Biochemist: The target is the protein with UniProt accession Q56419.

Its sequence is: MEGRTLEEVQEEVFKRHGVLVPKKELEDLAKALEEAGLLLTEKVEARLKEEEEKLKRERPMRLAGLSYPEGEREARAFLEAFRASYPGEGEEARVLLMPHLEPSRVPEVYGAALAALEKTPPPERIYLVGVAHRPLKEKAAALPVPFQTPFGPALPDLPALQALDALLPFELFNTPLAFREEHSLELPLFFLKGRFPEARVLPLLVARRSPELGEALKVVLRDFPGLLVLAVDLSHVGPRFGDTPLTRTLAEEARRRDLGFLERLAEGEPEAALAFLGANPTRIDGVEVVASLLPLLRERKGKVLAHRLDLEAPTLSAVGAGTLVL

The starting minibinder is: SMEEKIRELAEKLAKLAEELAELAAKNDDPEELEKKMEEFIRVVLELYELTKEMNNPEAEYWLEMTIELVWEFLDAFREGNVEDAVELLMYIAEAAEMLAEALS

Co-folded model of the target and the binder:
Amino acid sequence: MEGRTLEEVQEEVFKRHGVLVPKKELEDLAKALEEAGLLLTEKVEARLKEEEEKLKRERPMRLAGLSYPEGEREARAFLEAFRASYPGEGEEARVLLMPHLEPSRVPEVYGAALAALEKTPPPERIYLVGVAHRPLKEKAAALPVPFQTPFGPALPDLPALQALDALLPFELFNTPLAFREEHSLELPLFFLKGRFPEARVLPLLVARRSPELGEALKVVLRDFPGLLVLAVDLSHVGPRFGDTPLTRTLAEEARRRDLGFLERLAEGEPEAALAFLGANPTRIDGVEVVASLLPLLRERKGKVLAHRLDLEAPTLSAVGAGTLVL
Amino acid sequence: SMEEKIRELAEKLAKLAEELAELAAKNDDPEELEKKMEEFIRVVLELYELTKEMNNPEAEYWLEMTIELVWEFLDAFREGNVEDAVELLMYIAEAAEMLAEALS
């Protein structure tokens, strides 16, 4: 380390782990920040405060025209195309695990979720549990406002959300900005709202394992029955996630790990599913959500409907996606 | 200890991210901004290497979030989206702070 330049150290670590930040890119960033920087921090802070106030009233679509169509007619055709990409039949779900990865990358996995929804009686409400991709003030959060979709607003189930908040040792409505760009709710919600247009929603995020959330949800679900949706992706492998470049062997291991995890969940054994992952670093979004919701997953048997390990060639990385009904 | 070193680096990363955002706002010392960016990247790389040796699920969670946020930051940087890059630095600072707390 001593006697080597920063550039030499960076290059050595980047080559070993596939994470590369060339010196030129650092210089270009510094120049860009310098050119924009006079009022930049104040401008960003003001924008975030304004957006936070708006999020107290509604959550607008952020991915319309990018991940799914903006118009309702086109959005319905989009749903039908995704259902058609999965040739199998679904099964009734009381709990549905589905991905939040970009839909066009795993169309049959979302199609499997739609197949499950076809077999599921329309619920009065949907407990939609995603993964926070921004820091939360607490282990979990909710946003009790309408989420806009091409099919109209997904209305919050305020009584159920208030009952949940009352049972937690922390304020549930704690980080509105974390919902602003949260695709783990928006992408699954598009499919759920399109299939169940009358269902109210509890939009929930998990940051870290919260056993309190699972115990509270078990109580709330007794008084406010509904569909529980775990909107989680599976294995995250490769340099994008702080790992070595993806190889064929590592991809096969990731696929086996995903399926072994899902199969144990399908046996009603969520603790065994978590233990199956072992001491290996968790690269699965689902771990924090599953670990939080153990009381709701125990002894529920079901079926794995689909799985895909989506390869991202430019980054030598991959993300797993699956559909599980319980 | 290894956990103490990782905690110190996480705290350092949080402060560097905040300082980068503030330096960009003042825009009167480009050499210091470039130097801080290089230090920021070095700390991220050191955290990545050291955290692989620890066995602390909460700290592993926050490091994974930090790494994902760094990739989003680099994407914003490559696209020239400076406002997004500064916003992401603020989130990186928060995630690194939570990592340090997980180790305290």

Structural biologist: All the structures and binding effects discussed here are computed predictions rather than measurements.

Biochemist: What does Glu34Lys in the binder's second helix do?

Structural biologist: It leaves the score about level, so the starting design remains the running best. Binder Glu34 sits near the similarly negative target Glu27. Lysine removes that pairing but finds no lasting partner. The binder also shifts, losing some packing and gaining some, which may offset any benefit.

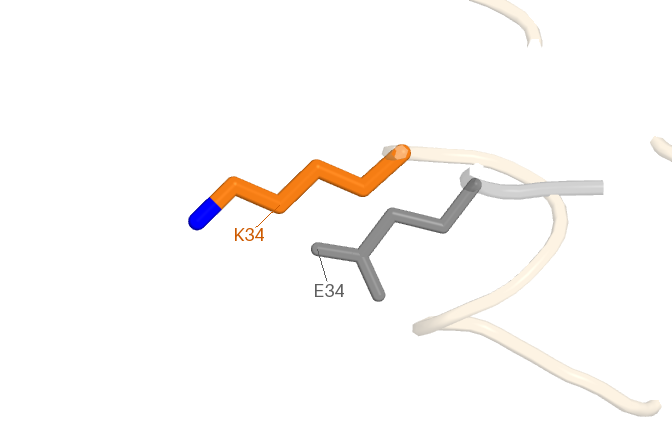
Glu34Lys is shown with the old binder overlaid on the new pose, the old side chain gray and the new orange; target residues, blue in close-ups, are too distant to appear. The close-ups each come from a single predicted structure, whose polar contacts are dashed; the text counts only contacts that most of the models share.

Biochemist: What about Lys52Ser, in a binder loop?

Structural biologist: It is expected to make little difference and is not kept. Neither side chain holds a steady contact with the target here.

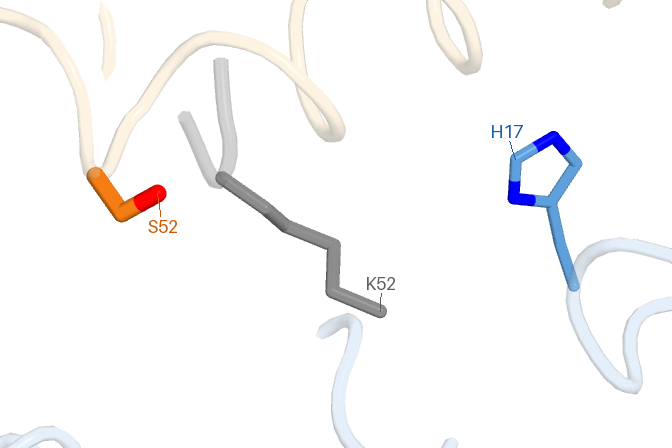
Lys52Ser is shown with target His17.

Biochemist: And Asn55Asp, in the same loop?

Structural biologist: That design is inferior by the score and is dropped. Binder Asn55 has no stable target partner, and with aspartate the binder cannot be placed reliably, so the contacts offer no explanation.

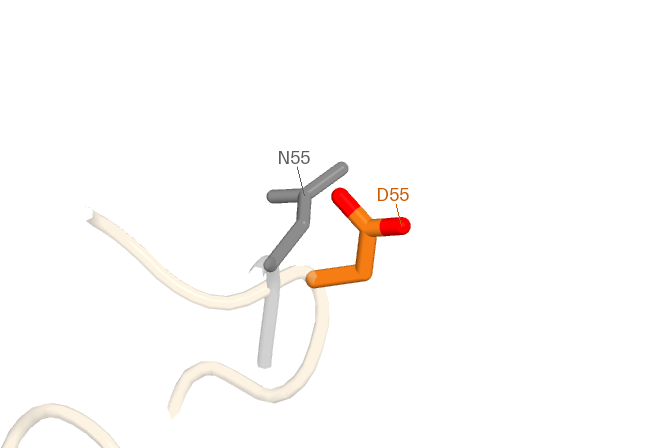
Asn55Asp is shown with the old binder overlaid on the new pose and no target residue within range.

Biochemist: How do Lys26Asp, Met37Leu and Met98Phe fare together?

Structural biologist: The modelled interface improves greatly, making this the running best. In helix 2, leucine keeps methionine's packing against target Leu26 and Leu29 and adds Ala30. In helix 4, binder Met98 only grazes target Arg208, whereas phenylalanine rests against target Pro135. Loop residue 26 gives up a faint contact with target Leu38. Better nonpolar packing is a plausible cause, but no single replacement can take the credit.

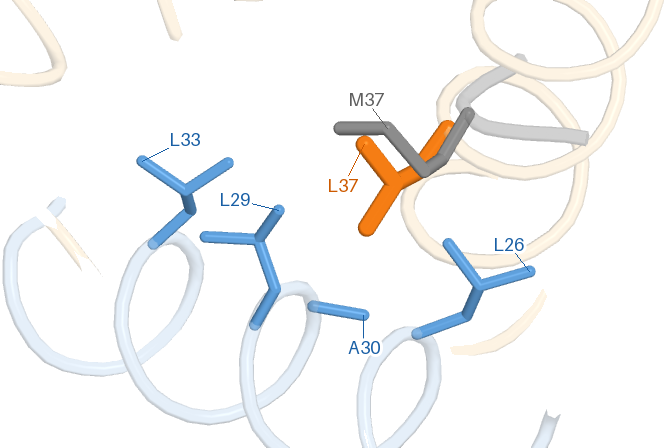
Met37Leu is shown with target Leu26, Leu29, Ala30 and Leu33.

Biochemist: What happens with Glu64Gln in helix 3?

Structural biologist: It is expected to hurt badly, and the running best stands. Binder Glu64 lies against target Arg283. Glutamine has a similar shape without the charge, but this design yields no trustworthy pose, so the cause is unclear.

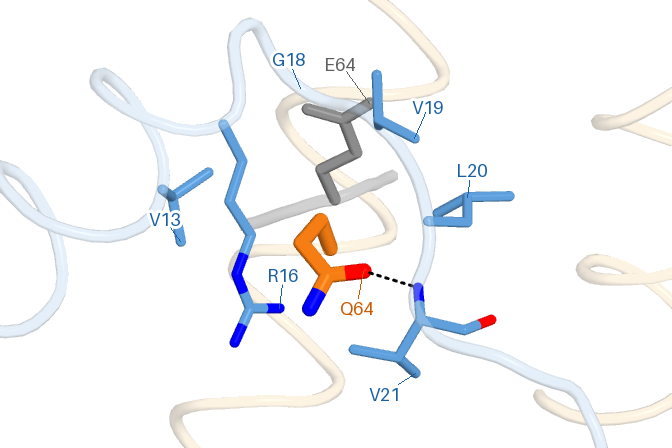
Glu64Gln is shown with the old binder overlaid on the new pose, beside target Val13, Arg16, Gly18, Val19, Leu20 and Val21.

Biochemist: What about Leu33Ile, Glu34Lys and Leu74Met in the binder?

Structural biologist: This design is slightly superior by the score, and all three are carried forward. Binder Ile33 keeps the contacts with target Leu33 and Glu34 and adds Ala30. Binder Lys34 forms a salt bridge to target Glu27 where like charges previously met. Met74 in helix 3, like the leucine it replaces, only brushes the target. Binder Glu38 loses its salt bridge to target Lys23, which may limit the gain.

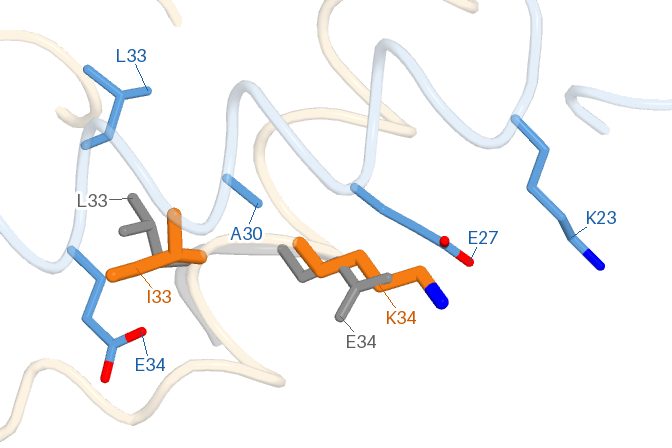
Leu33Ile and Glu34Lys are shown with target Lys23, Glu27, Ala30, Leu33 and Glu34.

Biochemist: And the loop replacements Lys52Arg and Met54Lys?

Structural biologist: The modelled interface deteriorates sharply, so neither is kept. Binder Lys52 sits near the positive target Arg283, while neither new side chain finds a steady partner. The binder shifts, bringing its Asp28 and Glu31 near target Glu34 and Glu27, and its Leu37 loses target Ala30. The harm may therefore be indirect.

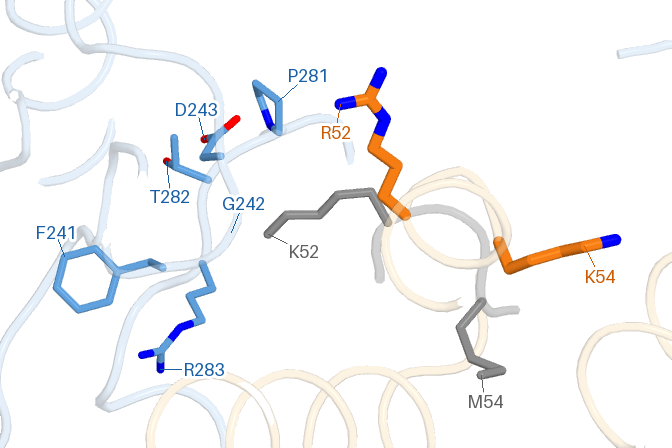
Lys52Arg and Met54Lys are shown with target Phe241, Gly242, Asp243, Pro281, Thr282 and Arg283.

Biochemist: What does Glu64Gln do alongside Ser104Asp?

Structural biologist: The score is essentially unchanged, as is the running best. Glutamine packs against target Arg283 just as glutamate does, and the binder's terminal residue has no stable contact either way. A negative charge at binder position 64 thus seems dispensable, at least in this background.

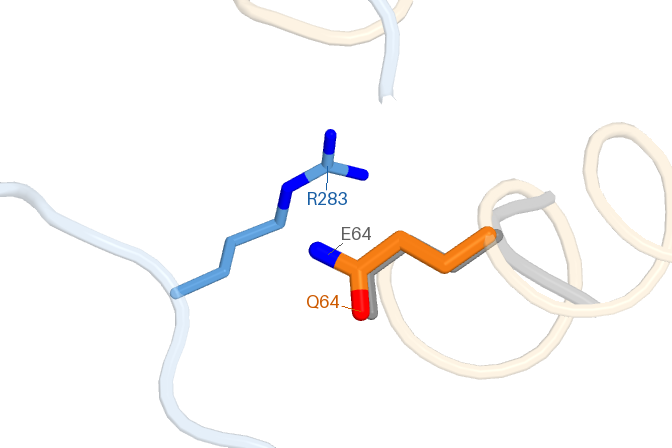
Glu64Gln is shown with target Arg283.

Biochemist: How about Ala25Gly, Arg42Lys, Lys52Arg and Glu64Gln?

Structural biologist: Together they are expected to be neutral and are set aside. Glycine in the binder loop loses most of alanine's contact with target Leu38. Lys42 in helix 2 preserves arginine's hydrogen bond to the target Arg4 backbone and its packing with Thr5 and Leu6, adding Val9. Binder Gln64 hydrogen-bonds to target Arg283, but Arg52 meets the like-charged target Arg16. Gains and losses may cancel.

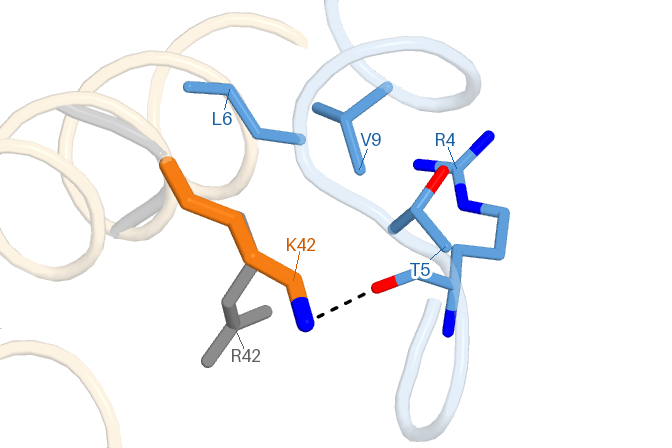
Arg42Lys is shown with target Arg4, Thr5, Leu6 and Val9.

Biochemist: And Ala25Gly and Glu64Gln with Phe98Arg?

Structural biologist: This design is superior by the score and becomes the running best. Binder Arg98 trades phenylalanine's packing on target Pro135 for a hydrogen bond to the backbone of Leu136, despite the nearby positive target Arg208. Gly25 again skims target Leu38, and Gln64 stays against target Arg283. Binder Glu68 and Trp71 also gain packing with target Phe241 and Pro239. The hydrogen bond may contribute, but Phe98Arg is not tested alone.

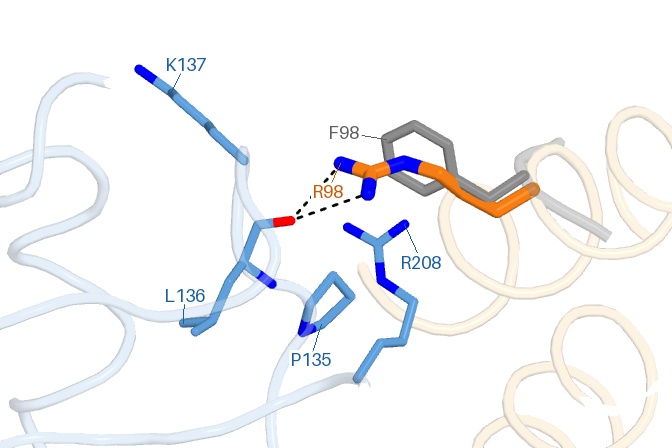
Phe98Arg is shown with target Pro135, Leu136, Lys137 and Arg208.

Biochemist: What does Lys52Arg do by itself?

Structural biologist: The modelled interface is about as good as before, so lysine stays. In the running best, binder Lys52 forms a salt bridge with target Asp243. Arginine preserves it and adds a hydrogen bond to the target Pro281 backbone, without evident benefit.

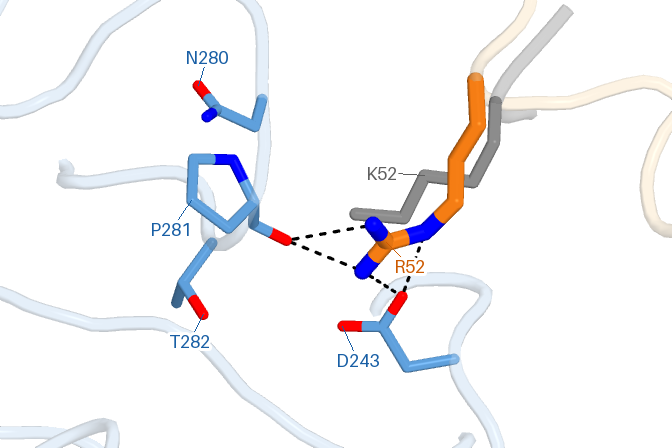
Lys52Arg is shown with target Asp243, Asn280, Pro281 and Thr282.

Biochemist: And Lys52Arg with Ser104Asp?

Structural biologist: The pair is level by the score and is not adopted. Here binder Arg52 loses the bridge to target Asp243 and sits near target Arg16, while Asp104 has no lasting partner. That suggests the bridge is not essential.

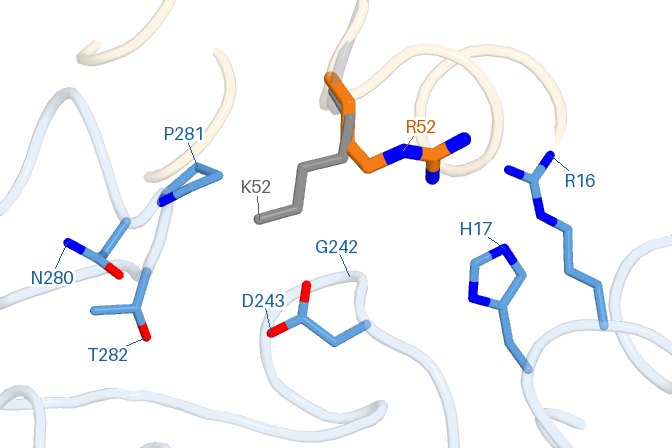
Lys52Arg is shown with target residues including Arg16, His17 and Asp243.

Biochemist: How does Asn55Asp fare in this running best?

Structural biologist: It is expected neither to help nor to hurt, and is left out. Neither residue engages the target steadily. The contrast with its effect on the starting design suggests that the surrounding sequence matters, or that the earlier prediction is unreliable.

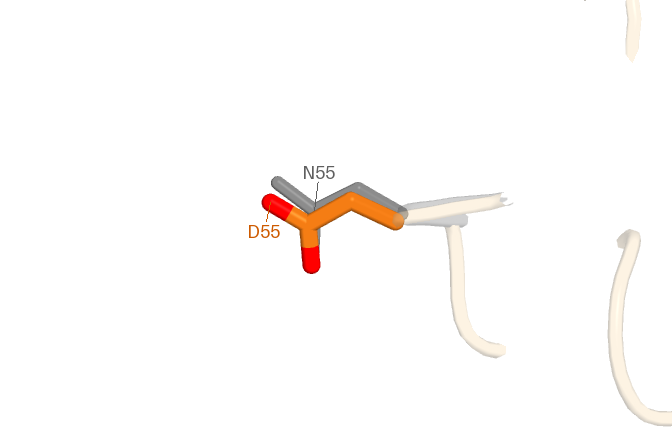
Asn55Asp is shown with the old binder superimposed on the new pose and no target residue near enough to draw.

Biochemist: What about Gly25Phe with Glu87Leu?

Structural biologist: The modelled interface deteriorates, and both are discarded. Binder Phe25 makes fuller contact with target Leu38. In helix 4, Leu87 keeps the packing against target Leu48 and removes a like-charge pairing with Glu181, but forfeits the salt bridge to Arg180. That loss could matter, though helix 2 also loses some contacts and the two replacements cannot be separated.

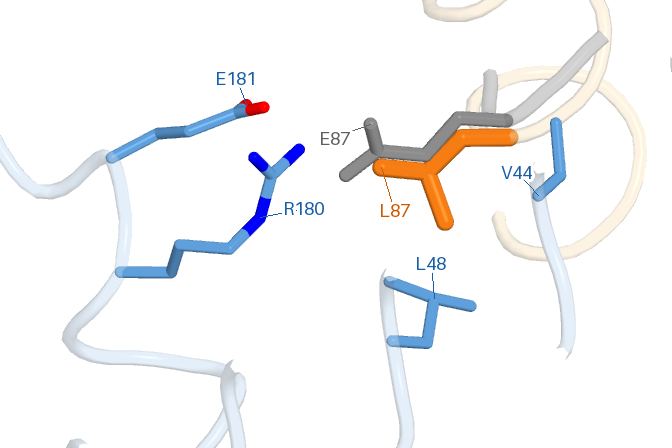
Glu87Leu is shown with target Val44, Leu48, Arg180 and Glu181.

Biochemist: And Asn27Gly with Arg42Met?

Structural biologist: The score hardly moves, so the running best stands. Binder Gly27 lightly touches target Glu34, Gly37 and Leu38, where asparagine has no steady contact. Methionine leaves arginine's partners, target Thr5 and Leu6, for Val13, Phe14 and His17, apparently exchanging one patch for a comparable one.

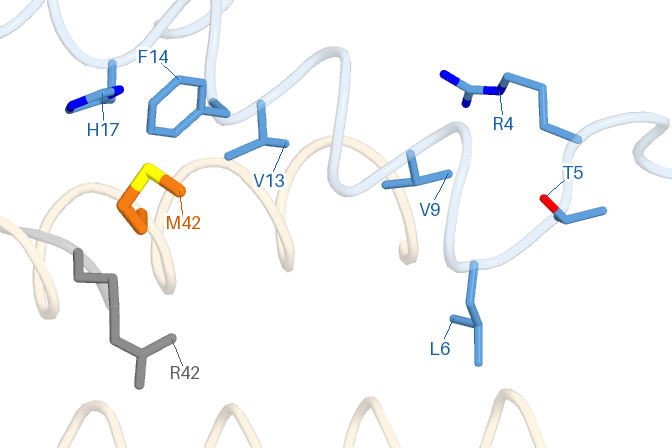
Arg42Met is shown with target Arg4, Thr5, Leu6, Val9, Val13, Phe14 and His17.

Biochemist: Which design is best overall?

Structural biologist: The one carrying Ala25Gly, Lys26Asp, Leu33Ile, Glu34Lys, Met37Leu, Glu64Gln, Leu74Met and Met98Arg. It is far superior to the start by the score, and its interface is predicted with confidence.

Its sequence is: SMEEKIRELAEKLAKLAEELAELAGDNDDPEEIKKKLEEFIRVVLELYELTKEMNNPEAEYWLQMTIELVWEFMDAFREGNVEDAVELLMYIAEAAERLAEALS

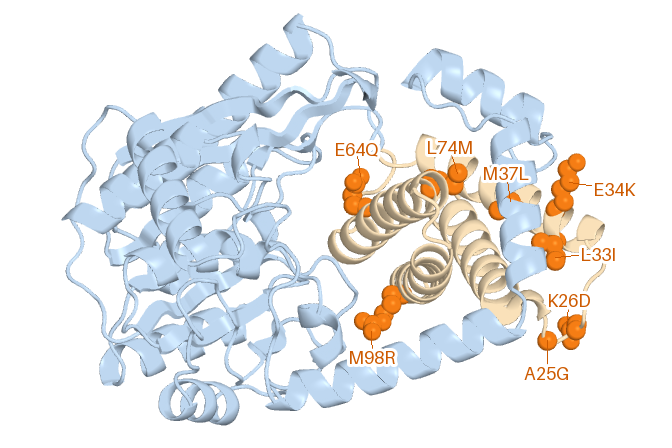
The final complex is shown with the target pale blue, the binder pale orange and side chains that differ from the start as orange spheres.

Biochemist: What does this target want from a binder?

Structural biologist: The predictions favor nonpolar side chains along binder helix 2. Ile33 and Leu37 cover the target helix around Ala30, while binder Ile41, Leu45 and Tyr48 extend the packing toward target Leu6, Val9 and Val13. Helix 3 supplies large, mostly aromatic side chains: Tyr61, Trp62 and Met65 around target Pro135 and Arg208, Trp71 on target Pro239 and Arg240, and Phe73 and Phe77 on target Leu29. Of these, only positions 33 and 37 are varied, so the others' importance is inferred from contacts.

Around that packing, the favored design pairs opposite charges: binder Lys34 and Arg78 with target Glu27 and Glu25, and binder Glu72, Glu83 and Glu87 with target Arg134, Arg47 and Arg180. Binder position 98 can use an aromatic ring or a hydrogen-bonding arginine, position 64 accepts glutamine in the later backgrounds, and positions 42 and 52 tolerate several side chains.

The predictions argue against combining Gly25Phe with Glu87Leu, or Lys52Arg with Met54Lys. They also favor judging each replacement in context, since the same one can be expected to hurt in one design and be harmless in another.